# Tuning a minibinder against an AMIN-like domain

The target, an AMIN-like domain-containing protein from Streptomycetaceae: MFTPTRATALAAAGTLLAAGGALAATPAAASSPTGAQVVNARIAGHPTYDRIVIDVKGALPKATVQRVDRLRYDGSGKAVPLAGKSFLRITLTPAVAHNAAGTAVYRGPRLTTLRLTRVKGLALTGDFEGYVSFGVALDKKTGWTVTRLGSPSRLVVDIKR

The starting binder, 89 residues long: MSYFEEIYPKLKKLFLNEKTVRVKNKNGEAYFKKIEASLENGKLRLKFYFKRDGEEEKREKIIESPEELEAFIRRLLRFLRENGLEIEI

Predicted structure:
């Protein structure tokens, strides 16, 4: 209930142990669960395609792949510094790339250039309130296929030659 | 006083009074435009408005407790900082 005045003890930083251990005194228990944590993105070339794998802890969320005119960060709209001739946006929802404390659980590249046949770069472009997005830079306008796999949960996007 | 400690009470008050919070970029318009707040049956509904390439996108979150609101505001302020964005007031 949000209408009452809250005068609950705001003060006490958890100062019980001044010497030290990192107590993660977060209100994490009050956060809405999303179920899906995006933890990595891996990219590799194969003889007839370039493969992007997005690793997820939890149930694999809904994912979309869209061709876009340019790569931009989701919040600011600033250009992602990746060169290419064609660009894809991959969006996962509901998903997060951080934990309840706000620390990243995503351990993959946040911005990387690559020298694969088609895939020339990848960036994490958004992670806000249940939406995680990536930008992919390609040297050529080609198609892709999407495969949803479990055990472990992962989204596979294969970029055609 | 940290930026969070300065801003958190102001944002909380705005949301609980159902005010719209607008987002700006130092260098012009951002994709993230505003947050509208409403109270429904003791729950706080937040609507997030993005405008990307002429298309409007809306996202929504229901916050059911003061603890969830505090956690949300921490995440919001981090997201704004990481994107070079500010709230208006």
């Amino acid at each position: 209930m949000f209408t009452p005045t809250r005068a609950t003890a705001l003060a006490a930083a958890g100062t019980l142990l001044a010497a030290g251990g990192a107590l993660a005194a977060t209100p994490a228990a009050a956060s809405s669960p999303t179920g899906a944590q995006v933890v990595n993105a891996r990219i590799a070339g194969h003889p007839t395609y370039d493969r992007i794998v997005i690793d997820v802890k939890g149930a694999l969320p809904k994912a979309t792949v869209q061709r876009v005119d340019r790569l931009r960060y989701d919040g600011s709209g600033k250009a992602v510094p990746l060169a290419g001739k064609s660009f894809l946006r991959i969006t996962l929802t509901p998903a997060v790339a951080h934990n309840a404390a706000g620390t990243a659980v995503y351990r993959g590249p946040r911005l990387t250039t690559l020298r694969l046949t088609r895939v020339k770069g990848l960036a994490l472009t958004g992670d806000f309130e249940g939406y995680v997005s990536f930008g992919v830079a390609l040297d050529k306008k080609t198609g892709w296929t999407v495969t949803r796999l479990g055990s472990p949960s992962r989204l596979v996007v294969d970029i055609k030659r | 006083m940290s930026y969070f400690e300065e801003i958190y009470p102001k944002l909380k008050k705005l949301f609980l009074n159902e005010k719209t919070v607008r987002v700006k970029n130092k260098n012009g318009e951002a994709y993230f435009k505003k947050i509208e707040a409403s109270l429904e049956n003791g729950k706080l509904r937040l609507k997030f408005y993005f405008k990307r390439d002429g298309e409007e996108e809306k996202r929504e979150k229901i916050i059911e407790s003061p603890e969830e609101l505090e956690a949300f505001i921490r995440r919001l302020l981090r997201f704004l900082r990481e994107n070079g964005l500010e709230i208006e007031i």

The site joined a target loop, running from Arg72 to Lys78, to a strand bearing Asp127 and Phe128, with Glu129, Tyr131 and a loop around His98 nearby. The binder faced it with its second helix, its second and third strands, and a loop carrying Tyr31 and Phe32.

All structures and binding effects described here were computed, and none was measured. Each candidate was built on the best design so far, called the template, and compared with it.

## The Gly75 loop and the Phe128 patch

The interaction made by the Y31I+R52E variant was predicted to lose strength against the template. On binder strand 2, Glu52 formed a salt bridge with the target's Arg89, but faced a like charge in the target's Asp74, which Arg52 had paired with. In the binder loop, Ile31 kept the packing of Tyr31, yet both it and Phe32 lost their backbone hydrogen bonds to the target's Gly75. Either change could have been responsible.

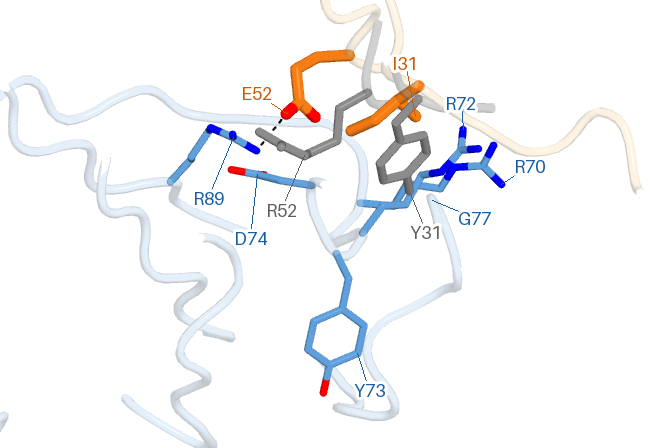
Y31I+R52E near the target's Arg72, Asp74 and Arg89, with old side chains gray, new ones orange and target residues blue. Here and below, any dashes link polar atoms that lie close in one sampled model; a bond that most other predictions lack is treated as absent in the text.

For F48A+K61R, predicted binding moved sharply upward. Phe48, on binder strand 2, had rested against the target's Phe128 and Glu129, whereas Ala48 only grazed Phe128. On strand 3, Arg61 kept the salt bridge that Lys61 had made to the target's Glu129. The binder shifted, bringing its Arg59 against Glu129 and letting its Asn83 hydrogen-bond to the target's Gly75 backbone. Removing a bulky ring may have allowed a better fit, although neither change was tested alone. This candidate became the template.

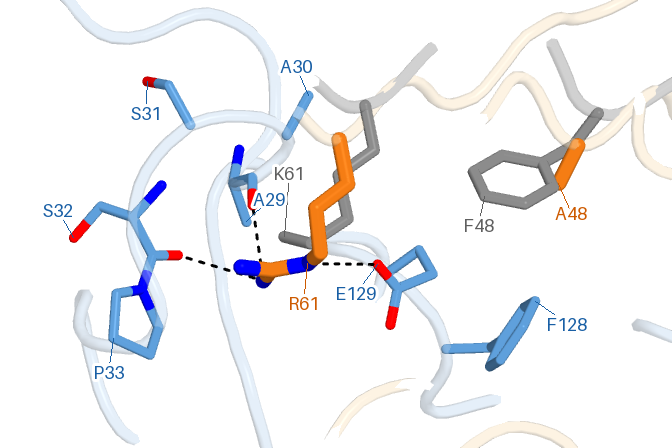
F48A+K61R beside the target's Phe128 and Glu129.

With F50R+E82P applied, binding was expected to weaken greatly, and no reliable bound arrangement emerged. Phe50, on binder strand 2, had lain against the target's Phe128, while Glu82, in helix 2, had only brushed the target's Arg110. A charge in an aromatic patch and a proline in a helix were both plausible causes.

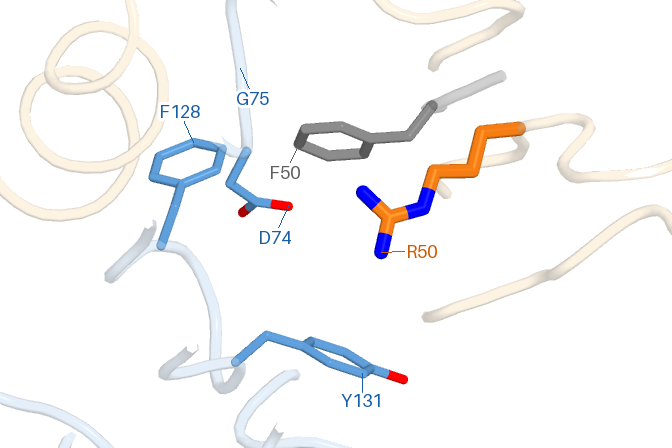
F50R laid onto the template's pose, near the target's Asp74, Gly75, Phe128 and Tyr131.

## Helix 2 and strand 3

Predicted affinity following R78L+L85F turned out much lower. In binder helix 2, Arg78 had leaned on the target's His98, but Leu78 hardly reached the neighboring Gly102. Phe85, in the loop after that helix, covered the target's Gly75 and Ser76 as Leu85 had. The binder's Arg75 also moved its salt bridge from the target's Glu129 to Asp127. These modest differences did not explain so large a drop.

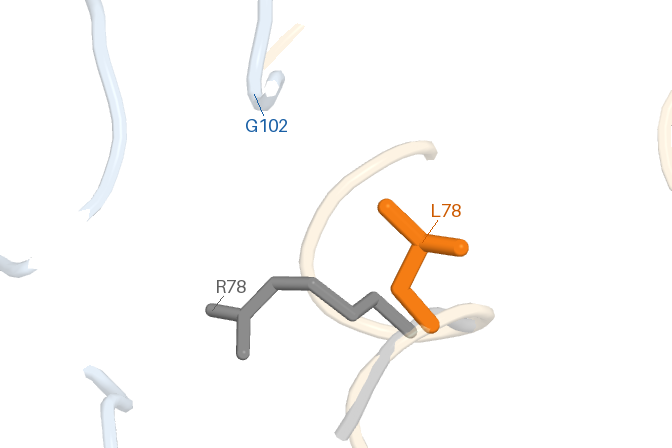
R78L beside the target's Gly102.

E57L made modelled binding weaker. Glu57, on binder strand 3, had only skimmed the target's Tyr131, and Leu57 found no lasting partner. In the shifted complex, the binder's Tyr31 gained hydrogen bonds to the target's Arg72 and Ser76, but its Arg59 lost a salt bridge to the target's Asp74. The cost may therefore have been indirect.

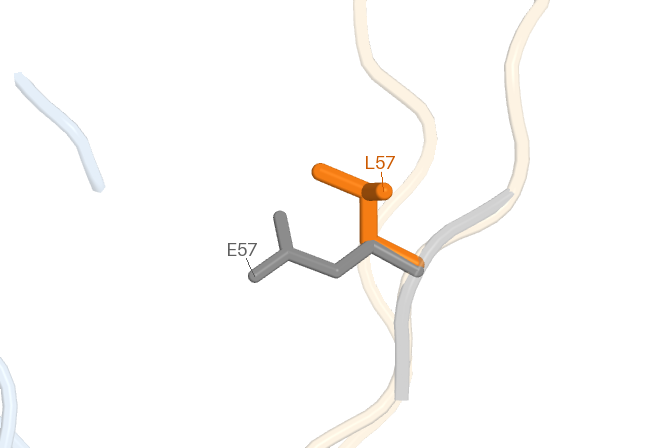
E57L, with no target residue close enough to be drawn.

L76Q+R78Q, both in binder helix 2, greatly weakened predicted affinity and left the binder without a convincing placement. Leu76 had sat against the target's Phe128, and Arg78 against the target's His98. A polar amide is a poor substitute for leucine next to an aromatic ring, which could explain the result, though Gln78 may have contributed.

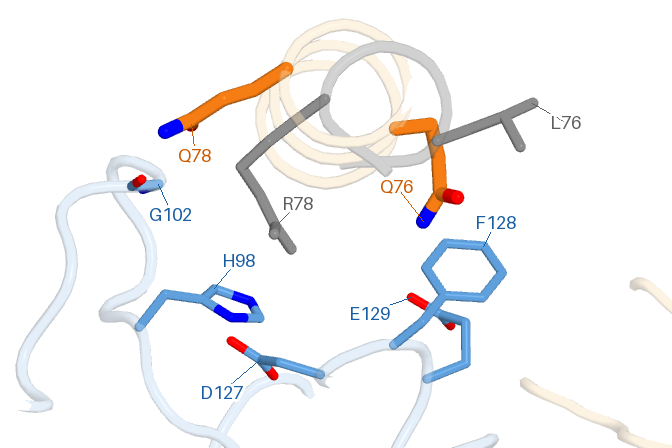
L76Q+R78Q laid onto the template's pose, near the target's His98, Asp127, Phe128 and Glu129.

The F32Y+R59A variant was computed to lose a great deal of strength, again with no dependable pose. The binder's loop residue Phe32 had touched the target's Gly75 and Phe128. Arg59, on strand 3, had tied together much of the target surface, forming a salt bridge to Asp74, a hydrogen bond to the Phe128 backbone, and packing on Glu129 and Tyr131. Alanine could supply neither that reach nor that charge, but the added hydroxyl of Tyr32 was also a suspect.

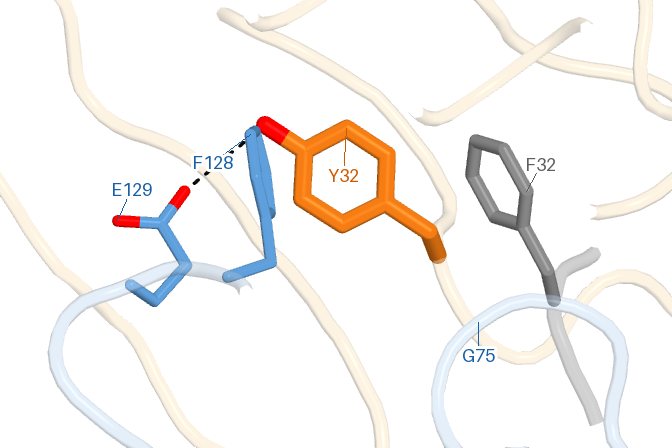
F32Y near the target's Gly75, Phe128 and Glu129.

For R61K+N83H, predicted binding showed no clear movement, and the template stayed. Lys61, on binder strand 3, lost the salt bridge to the target's Glu129. In helix 2, Asn83 had hydrogen-bonded to the backbone of the target's Gly75 and Ser76. His83 kept the Gly75 bond and spread its ring over the target's Tyr73 and Asp74. Gains and losses may have cancelled, or both may have been small.

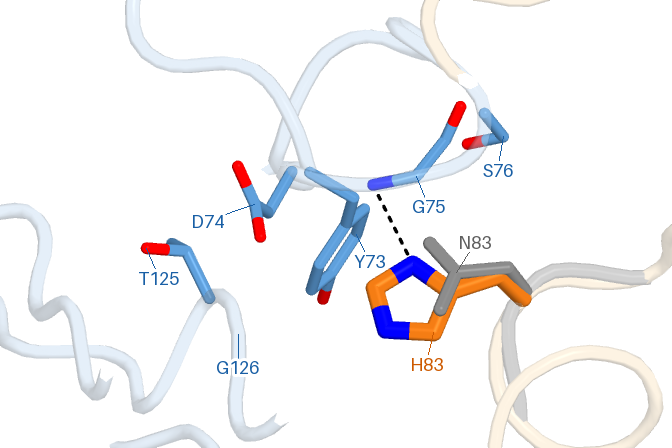
N83H against the target's loop from Tyr73 to Ser76, with Thr125 and Gly126 nearby.

## Around Gly75 and Ser76

With Y31F+R78K applied, binding was expected to strengthen. Phe31 preserved the binder loop's backbone hydrogen bond to the target's Gly75 and added Asp74 to its packing partners, so the tyrosine hydroxyl appeared dispensable. In helix 2, Lys78 traded contact with the target's His98 for a hydrogen bond to the Gly102 backbone. The binder's Arg75 switched its salt bridge from the target's Glu129 to Asp127, but the same switch had accompanied R78L+L85F, so it was no sufficient explanation. Both changes were carried forward, with the credit undivided.

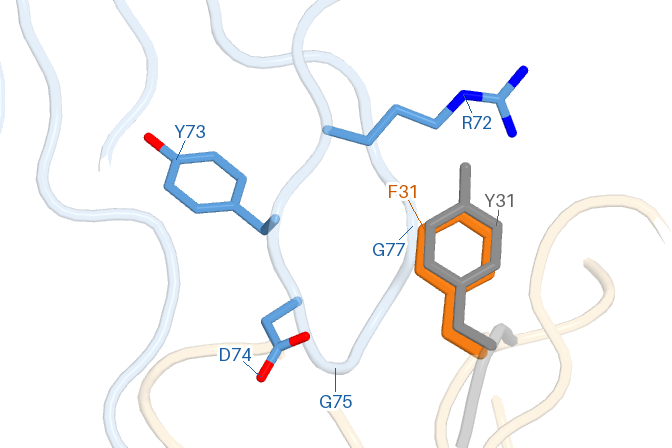
Y31F beside the target's Arg72, Asp74, Gly75 and Gly77.

Predicted affinity following E56M+N83L came out far lower, and the complex could not be modelled with confidence. Glu56, on binder strand 3, had made no regular contact with the target. Asn83, in helix 2, had hydrogen-bonded to the backbone of the target's Gly75 and Ser76, which a leucine side chain cannot do. That made Leu83 the likelier cause, though it was not isolated.

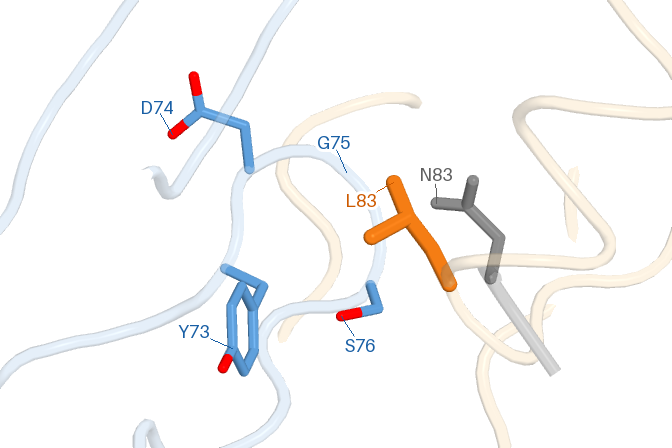
N83L facing the target's Tyr73, Asp74, Gly75 and Ser76.

R59H+N83Q made modelled binding much weaker. Gln83, in binder helix 2, retained the hydrogen bonds to the target's Gly75 and Ser76. His59, on strand 3, touched only the target's Tyr131, giving up the Asp74 salt bridge, the Phe128 backbone bond and the contact with Glu129. Shorter than arginine and usually uncharged, histidine seemed ill suited to spanning this acidic surface.

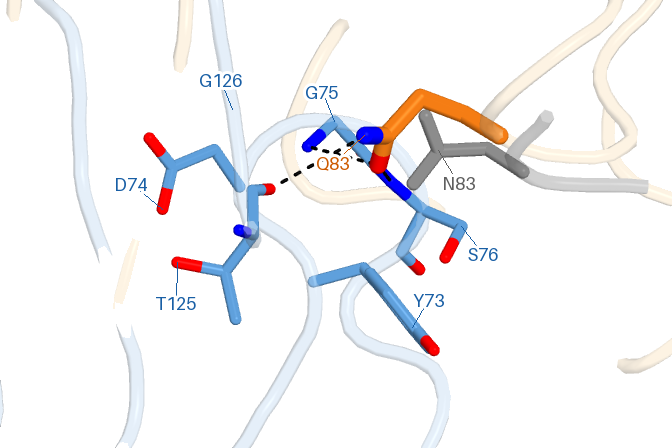
N83Q near the target's Gly75, Ser76, Thr125 and Gly126.

I62L left predicted affinity about where it was. Ile62, on binder strand 3, had barely met the target's Ala30, and Leu62 made no persistent contact. The binder's Lys78 lost its hydrogen bond to the target's Gly102, at no apparent cost. The template was kept.

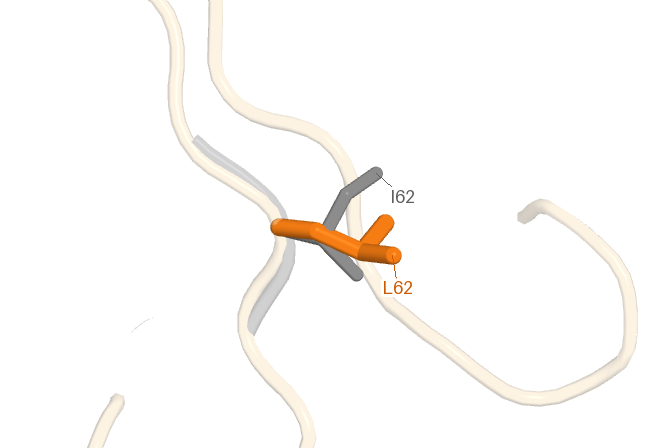
I62L, with no target residue near enough to appear.

The interaction made by N83Q alone was predicted to gain strength over the template. One methylene longer than asparagine, the glutamine in binder helix 2 kept the bonds to the target's Gly75 and Ser76 and also reached the backbone of Thr125, plausibly linking the target's loop to its strand. Further along the helix, the binder's Arg75 gained hydrogen bonds to the target's His98 and Gly102, and its Arg74 settled against the target's Ala101. This became the template, and it pointed to His59 as the problem in R59H+N83Q.

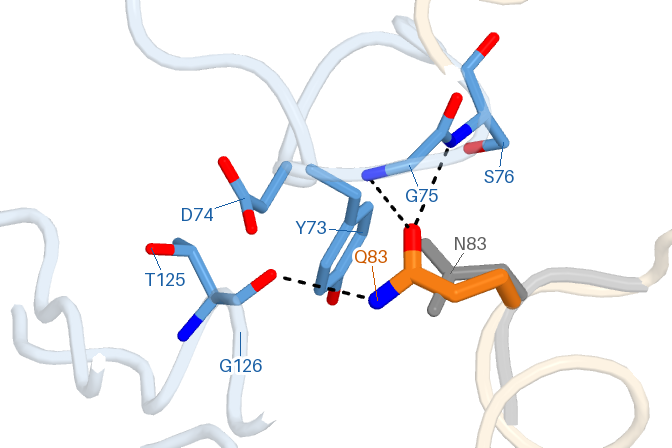
N83Q between the target's Gly75 and Ser76 and its Thr125 and Gly126.

## The rim and the binder's aromatic loop

For L16Y+P66Y, predicted binding stayed essentially level, and the template was retained. Leu16, in binder helix 1, and Pro66, in helix 2, had both touched the target's Phe2 in the starting design, but neither still did so consistently. The larger tyrosines found no steady contact either.

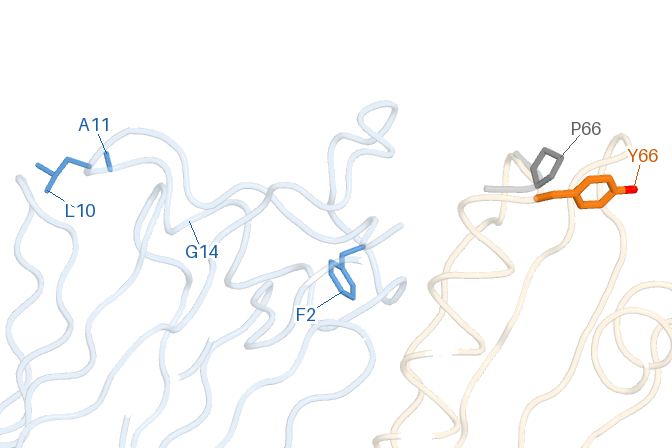
P66Y near the target's Phe2, Leu10, Ala11 and Gly14.

With E29R+R61T applied, binding was expected to weaken. In the binder loop, Glu29 had scarcely touched the target's Ser76, while Arg29 lay along the target's Gly77 and Lys78, bringing positive charges together. On strand 3, Thr61 replaced the salt bridge to the target's Glu129 with a hydrogen bond. Helix 2 also lost contacts with the target's Ala101 and Gly102. Since R61K+N83H had shed the same salt bridge without a net penalty, that loss need not have been the cause.

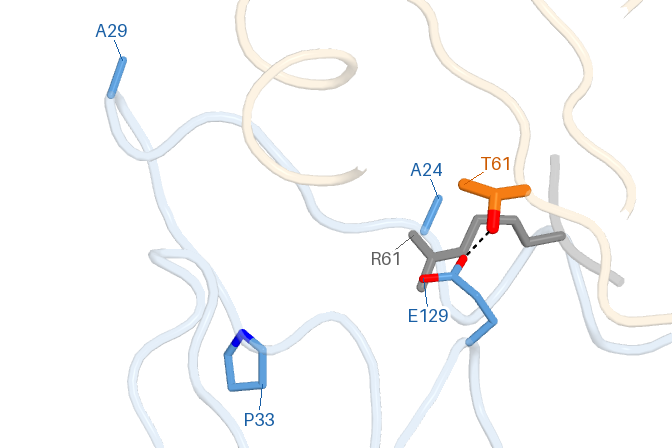
R61T near the target's Glu129, Ala24, Ala29 and Pro33.

Predicted affinity following F32Y on its own turned out lower. In the binder loop, Tyr32 kept the backbone bond to the target's Gly75 and the packing on Gly75 and Phe128. However, the binder shifted, separating its Arg74 from the target's Ala101 and breaking the hydrogen bond from its Arg75 to the target's His98. The drop was milder than with F32Y+R59A, suggesting that losing Arg59 had added to the damage in that earlier template.

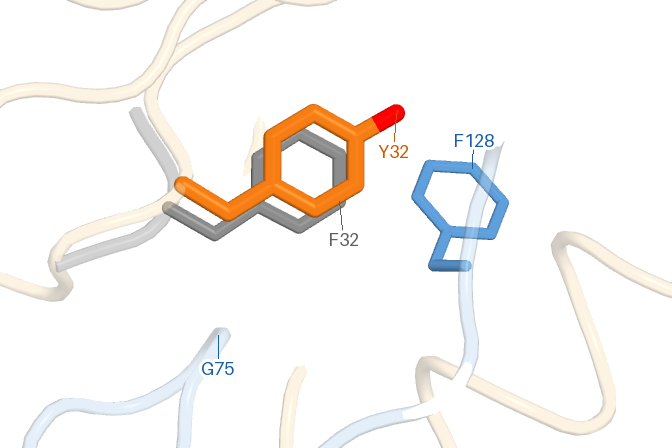
F32Y beside the target's Gly75 and Phe128.

F32W made modelled binding weaker. Trp32 also reproduced the binder loop's contacts with the target's Gly75 and Phe128, while helix 2 slipped away from the target's Ala101 and Gly102. Taken with the tyrosine result, this suggested a snug position where anything larger than phenylalanine disturbed contacts elsewhere.

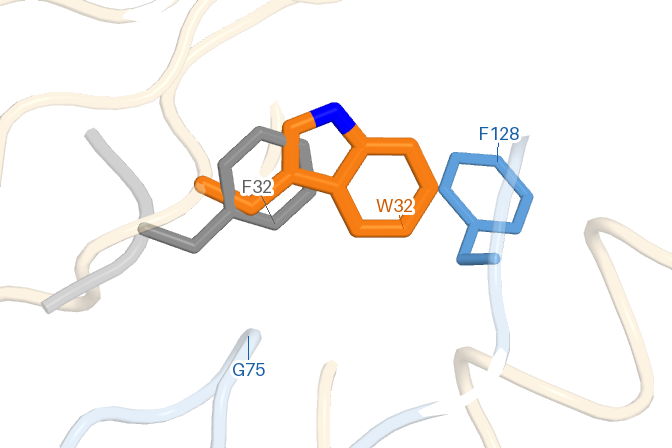
F32W beside the target's Gly75 and Phe128.

K43W+E64V sharply reduced predicted affinity, and no trustworthy pose was found. Neither Lys43, on binder strand 2, nor Glu64, in a binder loop, had been in steady touch with the target, so the contacts offered no explanation. Replacing charged residues with hydrophobic ones may have unsettled the binder itself.

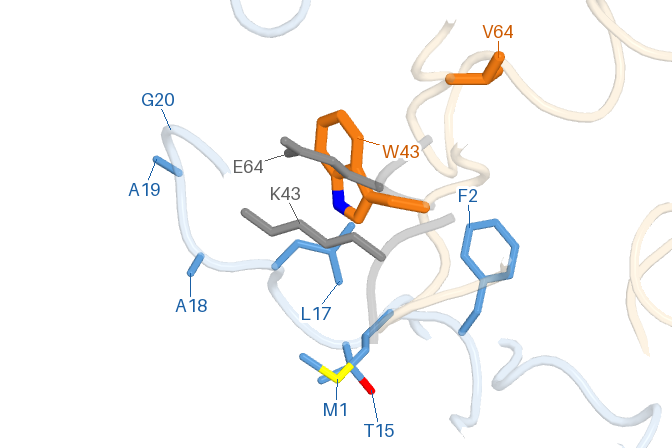
K43W+E64V laid onto the template's pose, near the target's Met1, Phe2 and Leu17.

## What the target asks of a binder

The best design carried Y31F+F48A+K61R+R78K+N83Q. It was predicted to bind far better than the starting design, with a confidently modelled interface.

Its sequence: MSYFEEIYPKLKKLFLNEKTVRVKNKNGEAFFKKIEASLENGKLRLKAYFKRDGEEEKRERIIESPEELEAFIRRLLKFLREQGLEIEI

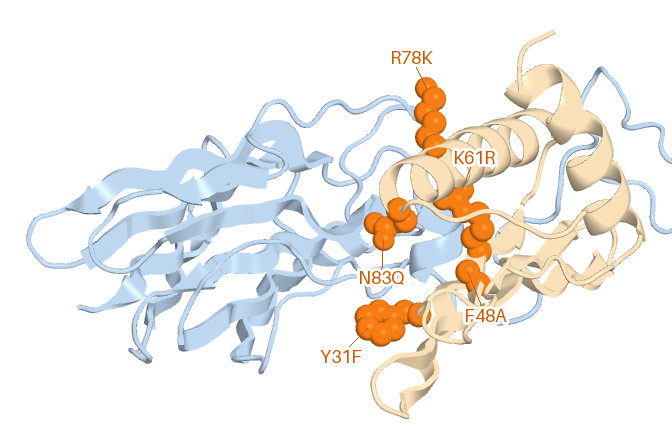
The final complex, with the target pale blue, the binder pale orange and the side chains that differ from the start as orange spheres.

The predictions favored a hydrophobic cluster around the target's Phe128, supplied by the binder's Phe32, Phe50, Phe72, Leu76 and Phe79. Phenylalanine suited position 32 better than either larger ring, and a small residue at binder position 48 came with the large early gain, paired with Arg61.

At the target's Gly75 loop, they favored hydrogen bonds to the backbone, made by the main chain of the binder's Phe31 and Phe32 and by a polar side chain at position 83. Glutamine there, reaching on to the target's Thr125, was the only improvement traced to a single change.

Around this core, the preferred design offered long, positively charged side chains. The binder's Arg59 paired with the target's Asp74 and had the strongest support, while Arg61 met Glu129, Arg75 met Asp127, and Lys78 hydrogen-bonded to Ala101 and Thr103. The binder's Glu82 supplied the opposite charge for the target's Arg110.

The predictions argued against shortening the binder's Arg59 or enlarging its Phe32. Less directly, because the changes came in pairs, they discouraged polar residues in the hydrophobic cluster, proline at position 82 and leucine at position 83. New hydrophobic side chains at the rim brought no predicted benefit and often came with a loss.